Q: The target is arginyl-tRNA synthetase from unclassified Flavobacteriaceae, possibly just one domain: MIKNLSYNSKKNKAVLFELVGRPLSLIERFKLRGIGSNKLVITDASKEIVELLRLDNNINYCNIEIRKNGIIIRFRSLLETYGLIIPYYKLVIYKGESKIYSFYKDQHYVKFLVNNKNSTLFVNKVVRLKTEYQKKMGLN

The starting antibody Fv is: VH: EVQLQESGPSLVKPSQTLSLTCSVTGDGIRDDRWSWIRKFPGNKLEYMGYINQDGFTFYHPSLKSRISITRDTSKNQYYLQLNSVTTEDTATYYCASGEGSVWGAGTTVTVSS VL: DIVLTQSPATLSVTPGDSVSLSCRASQSIVELLHWYQQKSHESPRLLIKYADIRASGIPSRFSGSGSGTDFTLSINSVETEDFGMYFCQQYALYLSTFGGGTKLEIK

Predicted complex (target, then binder):
């Protein structure tokens, strides 16, 4: 699901909770050494996302937030913030031969550069959390 | 491995429509763009636009009023249509994919009376 | 539009020399830069992607560096097969642009 997340409304909070679970607690964030990625340069994306991104004239960025049951990929369109909301059971991750990672939810995807150690560690953390979630839920 | 081959007329008259075909053979490149690029006399390259697997298109702003990029997935073909050509559209036309890793052989199109 | 300026326009060298080709962007493109070789009557050949990643099958004498606005293609010990045109490309989500090219020729 792609959603306008510019406002921290009760409706947006309810949708995020339903799809990807609660925000992580302070203790959980500490144990994970943070729950948000650095800025990631978007190199490609699916149609609906590209139509939002092309309204800007420059390089496009995203950030990834970890939730209890999934992730949120946030990006800007003009002055607004949108999110691709991905529960772990729907998350597919591909790594190519280059520094490009692709994150999919069904037909929706974002491709981005992972060009430093912190971003590599963060993506590896997401991969680990996805695997742990699937084991815990008996989905493997 | 993916292979690309351009085909179409080598001579087009001014004010007519240039129509080119890119035929794709071999294993497909996953989640790729199929691009059209042209090389003018004097070695200047221009990125004309692309179509992706979702059918989304993007066109160079200077060509937006005249260009159309389409596809026929049943034939593995991608098409370029450039309306109202002038002699300034004389170039070698390439299709490309794989983030620039795969190019067709190119087809030279002359726009002349 | 993002303008890419390549320099020098022509570079004359003897086989065995090591050379560097420059590409400068009019604004930051992070690492979204590709390098191509094009010989006469051939299609462009991808050498380097995303500033510093050698494309599949490209000899190790080719390397790329840079980020932001300043990028370099390096050829260590030029071979006779390396002569031709070299282009940089900024690879963008929507509009892509090419540099004007550098001709690498035998002295």
């Amino acid at each position: 699901m792609i959603k306008n997340l510019s406002y921290n409304s009760k409706k947006n909070k309810a949708v995020l909770f339903e799809l990807v679970g609660r925000p992580l607690s302070l203790i959980e964030r500490f144990k994970l050494r943070g729950i948000g990625s650095n800025k990631l340069v978007i190199t490609d994306a699916s149609k609906e996302i590209v139509e939002l991104l092309r309204l800007d004239n420059n390089i496009n960025y995203c950030n990834i937030e970890i939730r209890k049951n999934g992730i949120i990929i946030r990006f800007r369109s003009l002055l607004e913030t949108y999110g691709l909301i991905i529960p772990y059971y729907k998350l597919v991750i591909y790594k190519g031969e280059s520094k490009i990672y692709s994150f999919y939810k069904d037909q929706h995807y974002v491709k981005f550069l992972v060009n430093n150690k912190n971003s590599t560690l963060f993506v590896n953390k997401v991969v680990r959390l996805k695997t742990e979630y699937q084991k815990k839920m008996g989905l493997n | 491995e993916v292979q690309l081959q351009e085909s179409g007329p080598s001579l087009v008259k001014p004010s007519q429509t240039l129509s080119l075909t890119c035929s794709v053979t071999g294993d497909g490149i996953r989640d790729d763009r199929w691009s059209w690029i042209r090389k003018f006399p004097g070695n200047k390259l221009e990125y004309m636009g692309y179509i992706n697997q979702d059918g989304f298109t993007f066109y160079h702003p200077s060509l937006k009023s005249r260009i159309s990029i389409t596809r026929d997935t049943s034939k593995n073909q991608y098409y370029l249509q450039l309306n109202s050509v002038t002699t300034e559209d004389t170039a070698t036309y390439y299709c490309a994919s794989g983030e620039g890793s795969v190019w067709g052989a190119g087809t030279t199109v002359t726009v002349s009376s | 539009d993002i303008v890419l300026t390549q320099s020098p326009a022509t570079l004359s060298v003897t086989p065995g020399d090591s050379v560097s080709l420059s590409c400068r962007a009019s604004q930051s493109i992070v690492e979204l830069l590709h390098w191509y070789q094009q010989k006469s009557h051939e299609s462009p050949r991808l050498l380097i992607k995303y500033a510093d990643i050698r494309a599949s099958g490209i000899p190790s004498r080719f390397s790329g560096s840079g980020s932001g606005t300043d990028f370099t293609l390096s050829i260590n010990s030029v071979e006779t097969e390396d002569f031709g045109m070299y282009f940089c490309q900024q690879y963008a989500l929507y509009l892509s642009t090419f540099g004007g090219g550098t001709k690498l020729e035998i002295k």

A: Nothing here is measured; structures and effects on binding alike are computed predictions.

Q: Take the swaps R33P in the heavy chain (HC) and Y50N in the light chain (LC), numbering each chain sequentially. How well does this design bind?

A: Probably far less well than the start, which remains the incumbent. HC Arg33 normally forms a salt bridge with target Asp44 and hydrogen-bonds to the Thr43 backbone, while LC Tyr50 rests against target Ser98, Ile100 and Leu113. Proline cannot make those bonds, and asparagine offers little hydrophobic surface. Either could matter, but the variant cannot be placed reliably.

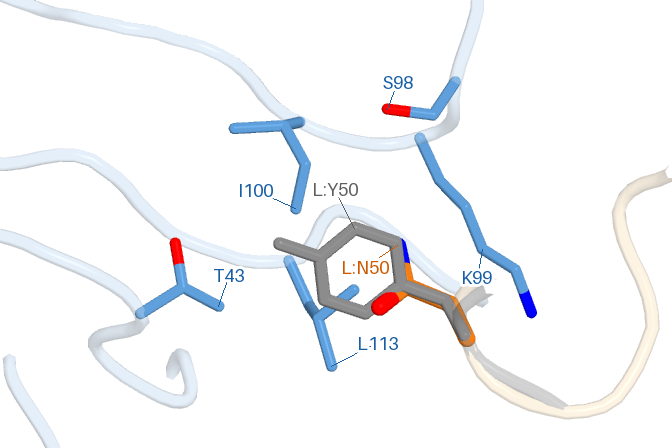
LC Y50N is overlaid on the earlier pose near target Ser98, Ile100 and Leu113, with the old side chain gray, the new one orange and target residues blue. Only one of the repeated predictions is pictured each time, with dashes for its possible hydrogen bonds; the text counts only contacts that most of the models share.

Q: Would you keep or drop HC R30W with LC Y50W?

A: Either way; predicted binding hardly shifts, so the incumbent stays. HC position 30 makes no lasting contact before or after. LC Trp50 still covers target Ile100 and Leu113, trades Ser98 for Thr43 and adds a backbone hydrogen bond to Lys99. This patch seems to accept either aromatic side chain.

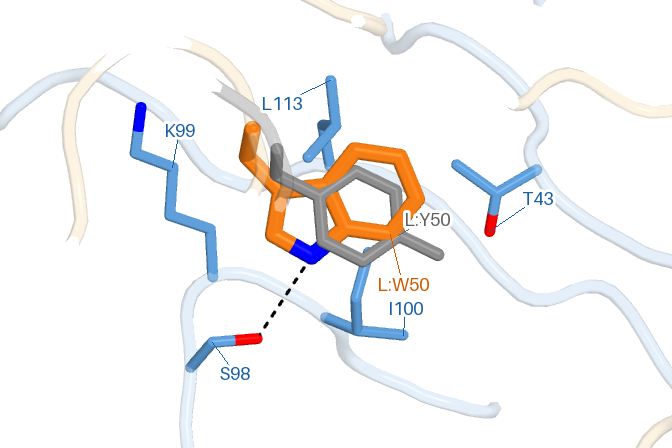
LC Y50W is shown with target Thr43, Ser98, Lys99, Ile100 and Leu113.

Q: What would you expect from HC D31N?

A: Expect roughly unchanged binding. The aspartate only grazes target Tyr104 and Lys111, whereas the asparagine hydrogen-bonds to Tyr104 and makes a backbone hydrogen bond with Lys111. These may merely replace bonds to water. The swap is not retained.

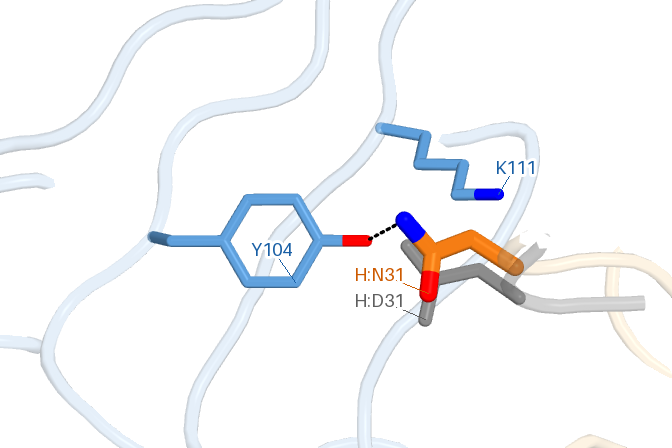
HC D31N is shown with target Tyr104 and Lys111.

Q: What does HC F56Q do to affinity?

A: It is predicted to leave it about the same, and the incumbent stands. The phenylalanine lies against target Lys47, Val50, Glu51 and Arg54, along a helix. Glutamine keeps Lys47 and Val50 and hydrogen-bonds to the Lys47 backbone. HC Thr57 and HC Phe58 also gain contacts with that helix, perhaps compensating for the ring.

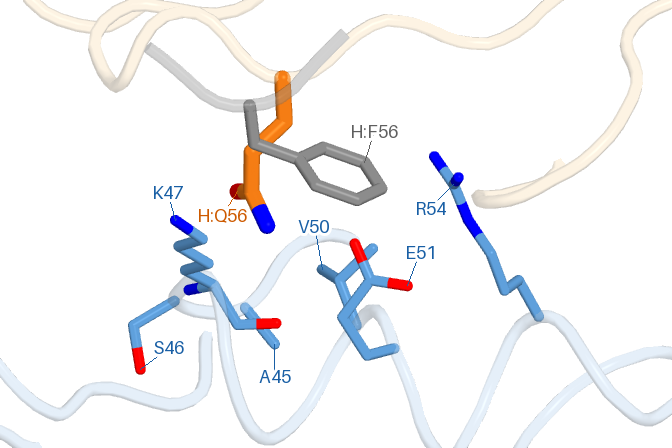
HC F56Q is shown with target Lys47, Val50, Glu51 and Arg54.

Q: After LC L93Y and LC Y94L, how well does it bind?

A: Probably less well, so the pair is discarded. LC Leu93 touches target Asp44 and Leu53, but the bulkier tyrosine sits against Asn57, Asn58 and Ile59 instead. LC Leu94 retains contact with target Arg54 but lacks the old tyrosine's hydrogen bonds to the Asp56 and Asn58 backbone. This design cannot separate the two effects.

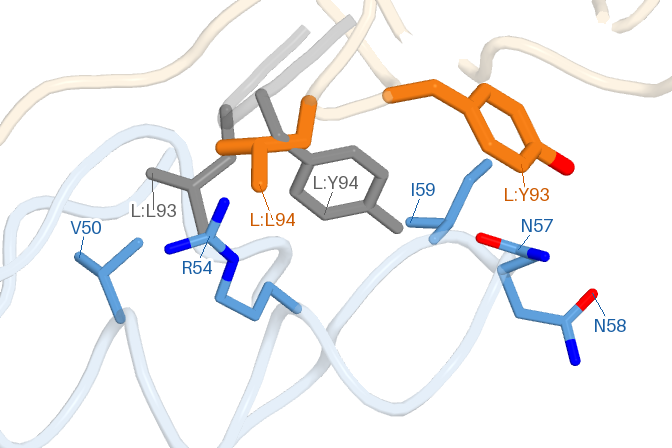
LC L93Y and LC Y94L are shown near target Arg54, Asn57, Asn58 and Ile59, with the old binder overlaid on the new pose.

Q: Would you keep or drop HC Y50M with LC V30L?

A: Drop it; predicted binding suffers badly. HC Tyr50 has no stable target contact, and LC Val30 leans on target Val41. The tyrosine might support the binding loops, or leucine might fit poorly, but without a trustworthy pose the contacts cannot explain the loss.

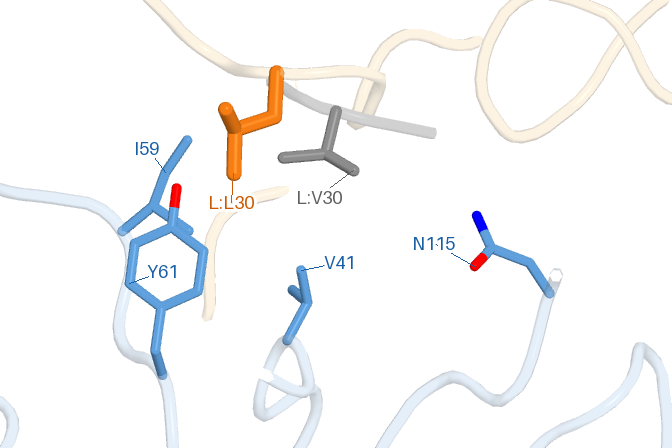
LC V30L is shown with target Val41, Ile59, Tyr61 and Asn115.

Q: What would you expect from HC N52R?

A: Expect stronger binding, probably. The asparagine just brushes target Tyr109. Arginine forms a salt bridge with target Asp44 and hydrogen-bonds to the Ala45 backbone, while HC Asp54 gains contact with target Lys47. A long, positive side chain appears well suited to reaching this acidic spot on a strand. This design becomes the incumbent.

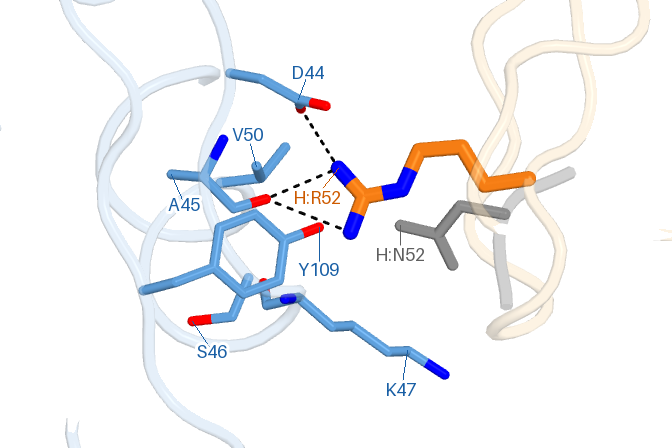
HC N52R is shown with target Asp44, Ala45, Lys47 and Tyr109.

Q: What do LC V30D and LC Y94L do to affinity?

A: They are predicted to raise it, and both carry forward. LC Asp30 touches target Val41, as valine does. LC Leu94 gives up the tyrosine's hydrogen bonds to target Asp56, Asn58 and Asn60 and settles against Leu53 and Arg54. Hydrophobic contact with the helix may be worth more than those bonds, though this pair alone cannot assign credit.

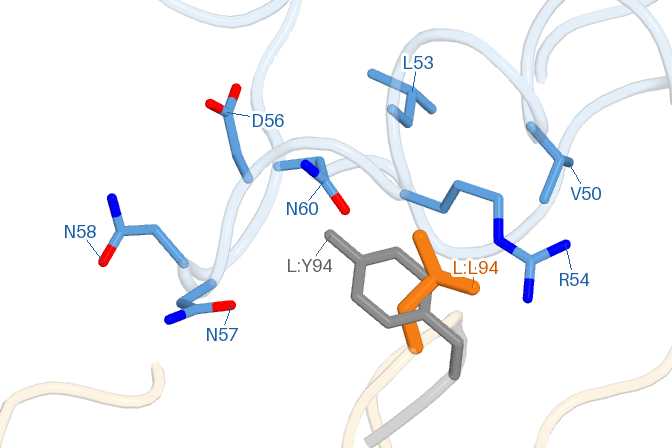
LC Y94L is shown with target Leu53, Arg54, Asp56, Asn58 and Asn60.

Q: After HC F56V and LC L94F, how well does it bind?

A: Probably about as well as the incumbent, which stays. HC Val56 keeps target Lys47 but loses Val50, Glu51 and Arg54. LC Phe94 holds target Leu53 and exchanges Arg54 for Val50, so hydrophobic contact with the helix persists, which may be enough.

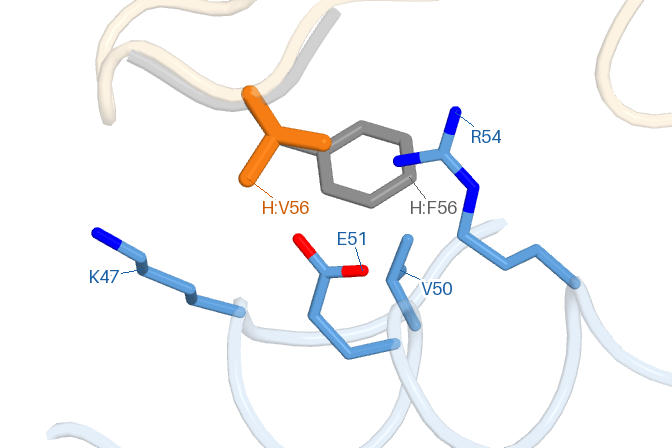
HC F56V is shown with target Lys47, Val50, Glu51 and Arg54.

Q: Would you keep or drop HC F56V alone?

A: Either way; modelled binding is about level, and the incumbent is unchanged. Valine again reaches only target Lys47, while HC Phe58 picks up target Val50 and Arg54. The neighboring ring seems able to cover for the missing one.

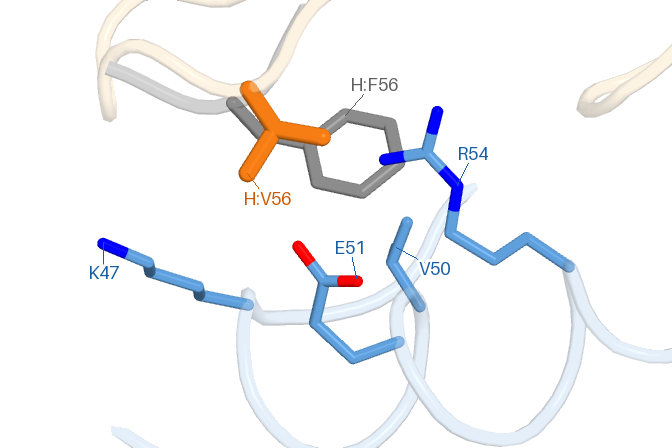
HC F56V appears beside target Lys47, Val50, Glu51 and Arg54.

Q: What would you expect from the reversal LC D30V?

A: Expect much the same binding, so LC Asp30 stays. Both side chains touch target Val41, and valine adds Tyr61 without evident benefit. That points to LC Y94L as the source of the earlier gain. It also suggests that LC L93Y is the harmful swap in its pair, although that design lacks HC Arg52.

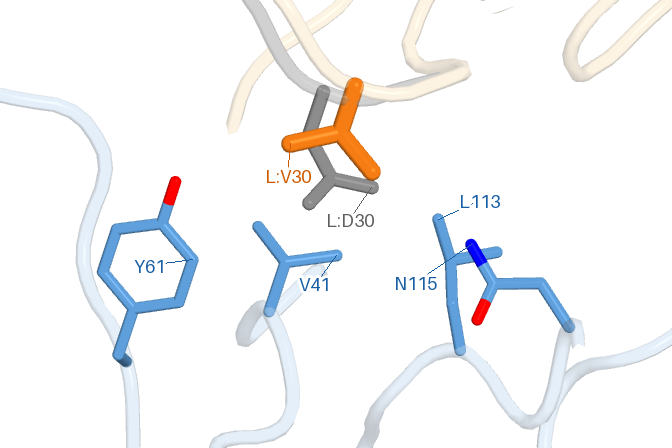
LC D30V is shown with target Val41 and Tyr61.

Q: What do HC F56V and LC E31G do to affinity?

A: They raise it, by prediction, giving a new incumbent. HC Val56 again keeps only target Lys47. LC Gly31 loses the glutamate's salt bridge to target Lys99 and its packing against Asn115, merely skimming Leu113 and Asn115. Elsewhere, HC Asp31 gains a salt bridge with target Lys111, and HC Arg52 and HC Phe58 meet target Val50. Since HC F56V alone is neutral, the glycine probably makes the difference, at least in this pairing, perhaps by letting the binder settle more favorably.

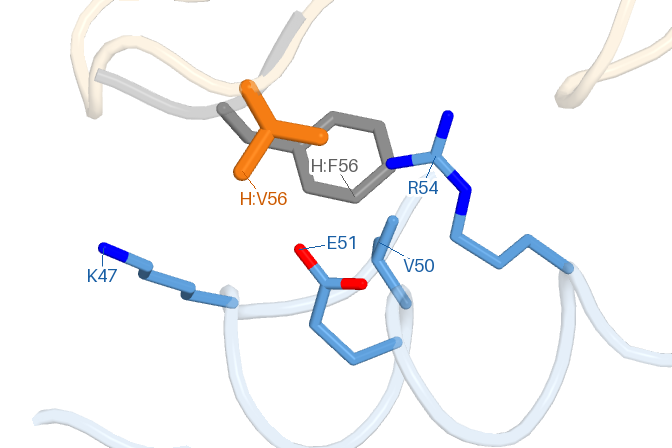
HC F56V is drawn with target Lys47, Val50, Glu51 and Arg54.

Q: After LC L95I, how well does it bind?

A: Probably about as well as before, and the swap is not kept. Neither side chain stays in touch with the target. Other contacts shuffle, with LC Asp30 moving from target Val41 to Leu113, to no clear net effect.

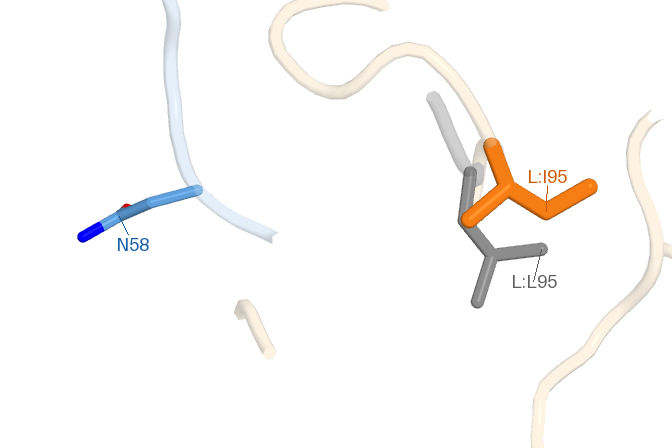
LC L95I is shown with target Asn58.

Q: Would you keep or drop HC R33Y with LC G31P?

A: Drop it; predicted binding falls sharply. HC Tyr33 loses the arginine's hydrogen bond to the target Thr43 backbone and finds no lasting substitute. LC Pro31 rests more fully on target Leu113 than glycine does, but may constrain its loop. HC Asp31 also loses target Lys111, and LC Asp30 loses target Val41 and Asn115. Both designs that replace HC Arg33 fare very poorly, though neither isolates it.

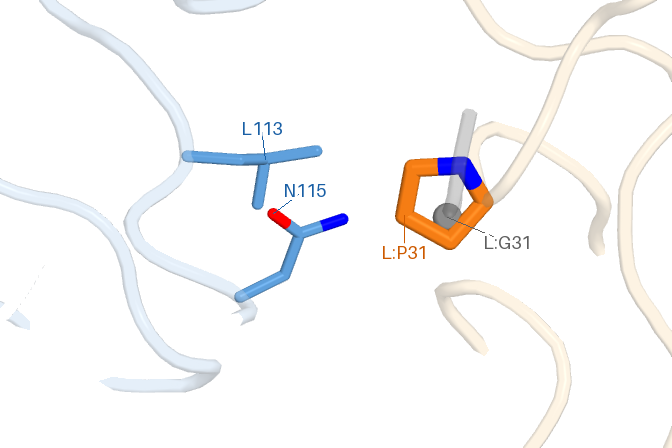
LC G31P is shown with target Leu113 and Asn115.

Q: Which design comes out best overall?

A: The one carrying HC N52R, HC F56V, LC V30D, LC E31G and LC Y94L. It is predicted to bind far better than the start, with a confidently modelled interface: VH: EVQLQESGPSLVKPSQTLSLTCSVTGDGIRDDRWSWIRKFPGNKLEYMGYIRQDGVTFYHPSLKSRISITRDTSKNQYYLQLNSVTTEDTATYYCASGEGSVWGAGTTVTVSS VL: DIVLTQSPATLSVTPGDSVSLSCRASQSIDGLLHWYQQKSHESPRLLIKYADIRASGIPSRFSGSGSGTDFTLSINSVETEDFGMYFCQQYALLLSTFGGGTKLEIK

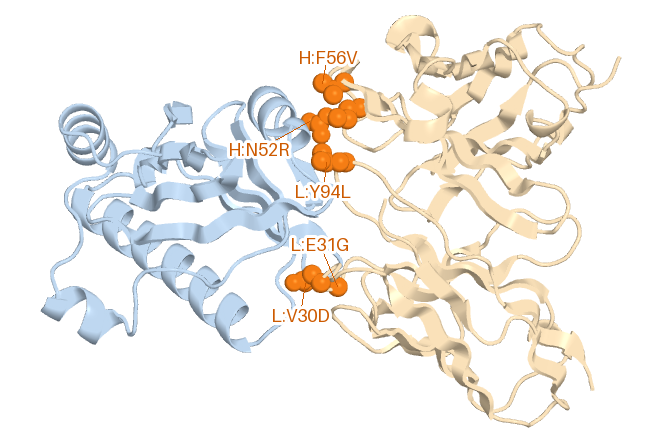
The final complex shows the target in pale blue, the binder in pale orange and the side chains that differ from the start as orange spheres.

Q: What does this target want from a binder?

A: The predictions favor long, positive hydrogen-bond donors along the target strand from Thr43 to Ala45: HC Arg52 most clearly, and probably HC Arg33. They favor hydrophobic side chains nearby, with LC Leu94 and HC Phe58 against the helix and LC Leu93 against the strand. An aromatic at LC position 50 appears to suit target Ile100 and Leu113, and glycine seems preferable at LC position 31. Salt bridges join HC Asp31, LC Lys49 and LC Asp52 to target Lys111, Glu97 and Lys99, respectively, though their individual worth is unknown. HC position 56 tolerates phenylalanine, glutamine or valine.

The predictions argue against replacing HC Arg33, and against LC Y50N, LC G31P, LC L93Y and the combination of HC Y50M with LC V30L, although each of these cautions rests on paired swaps.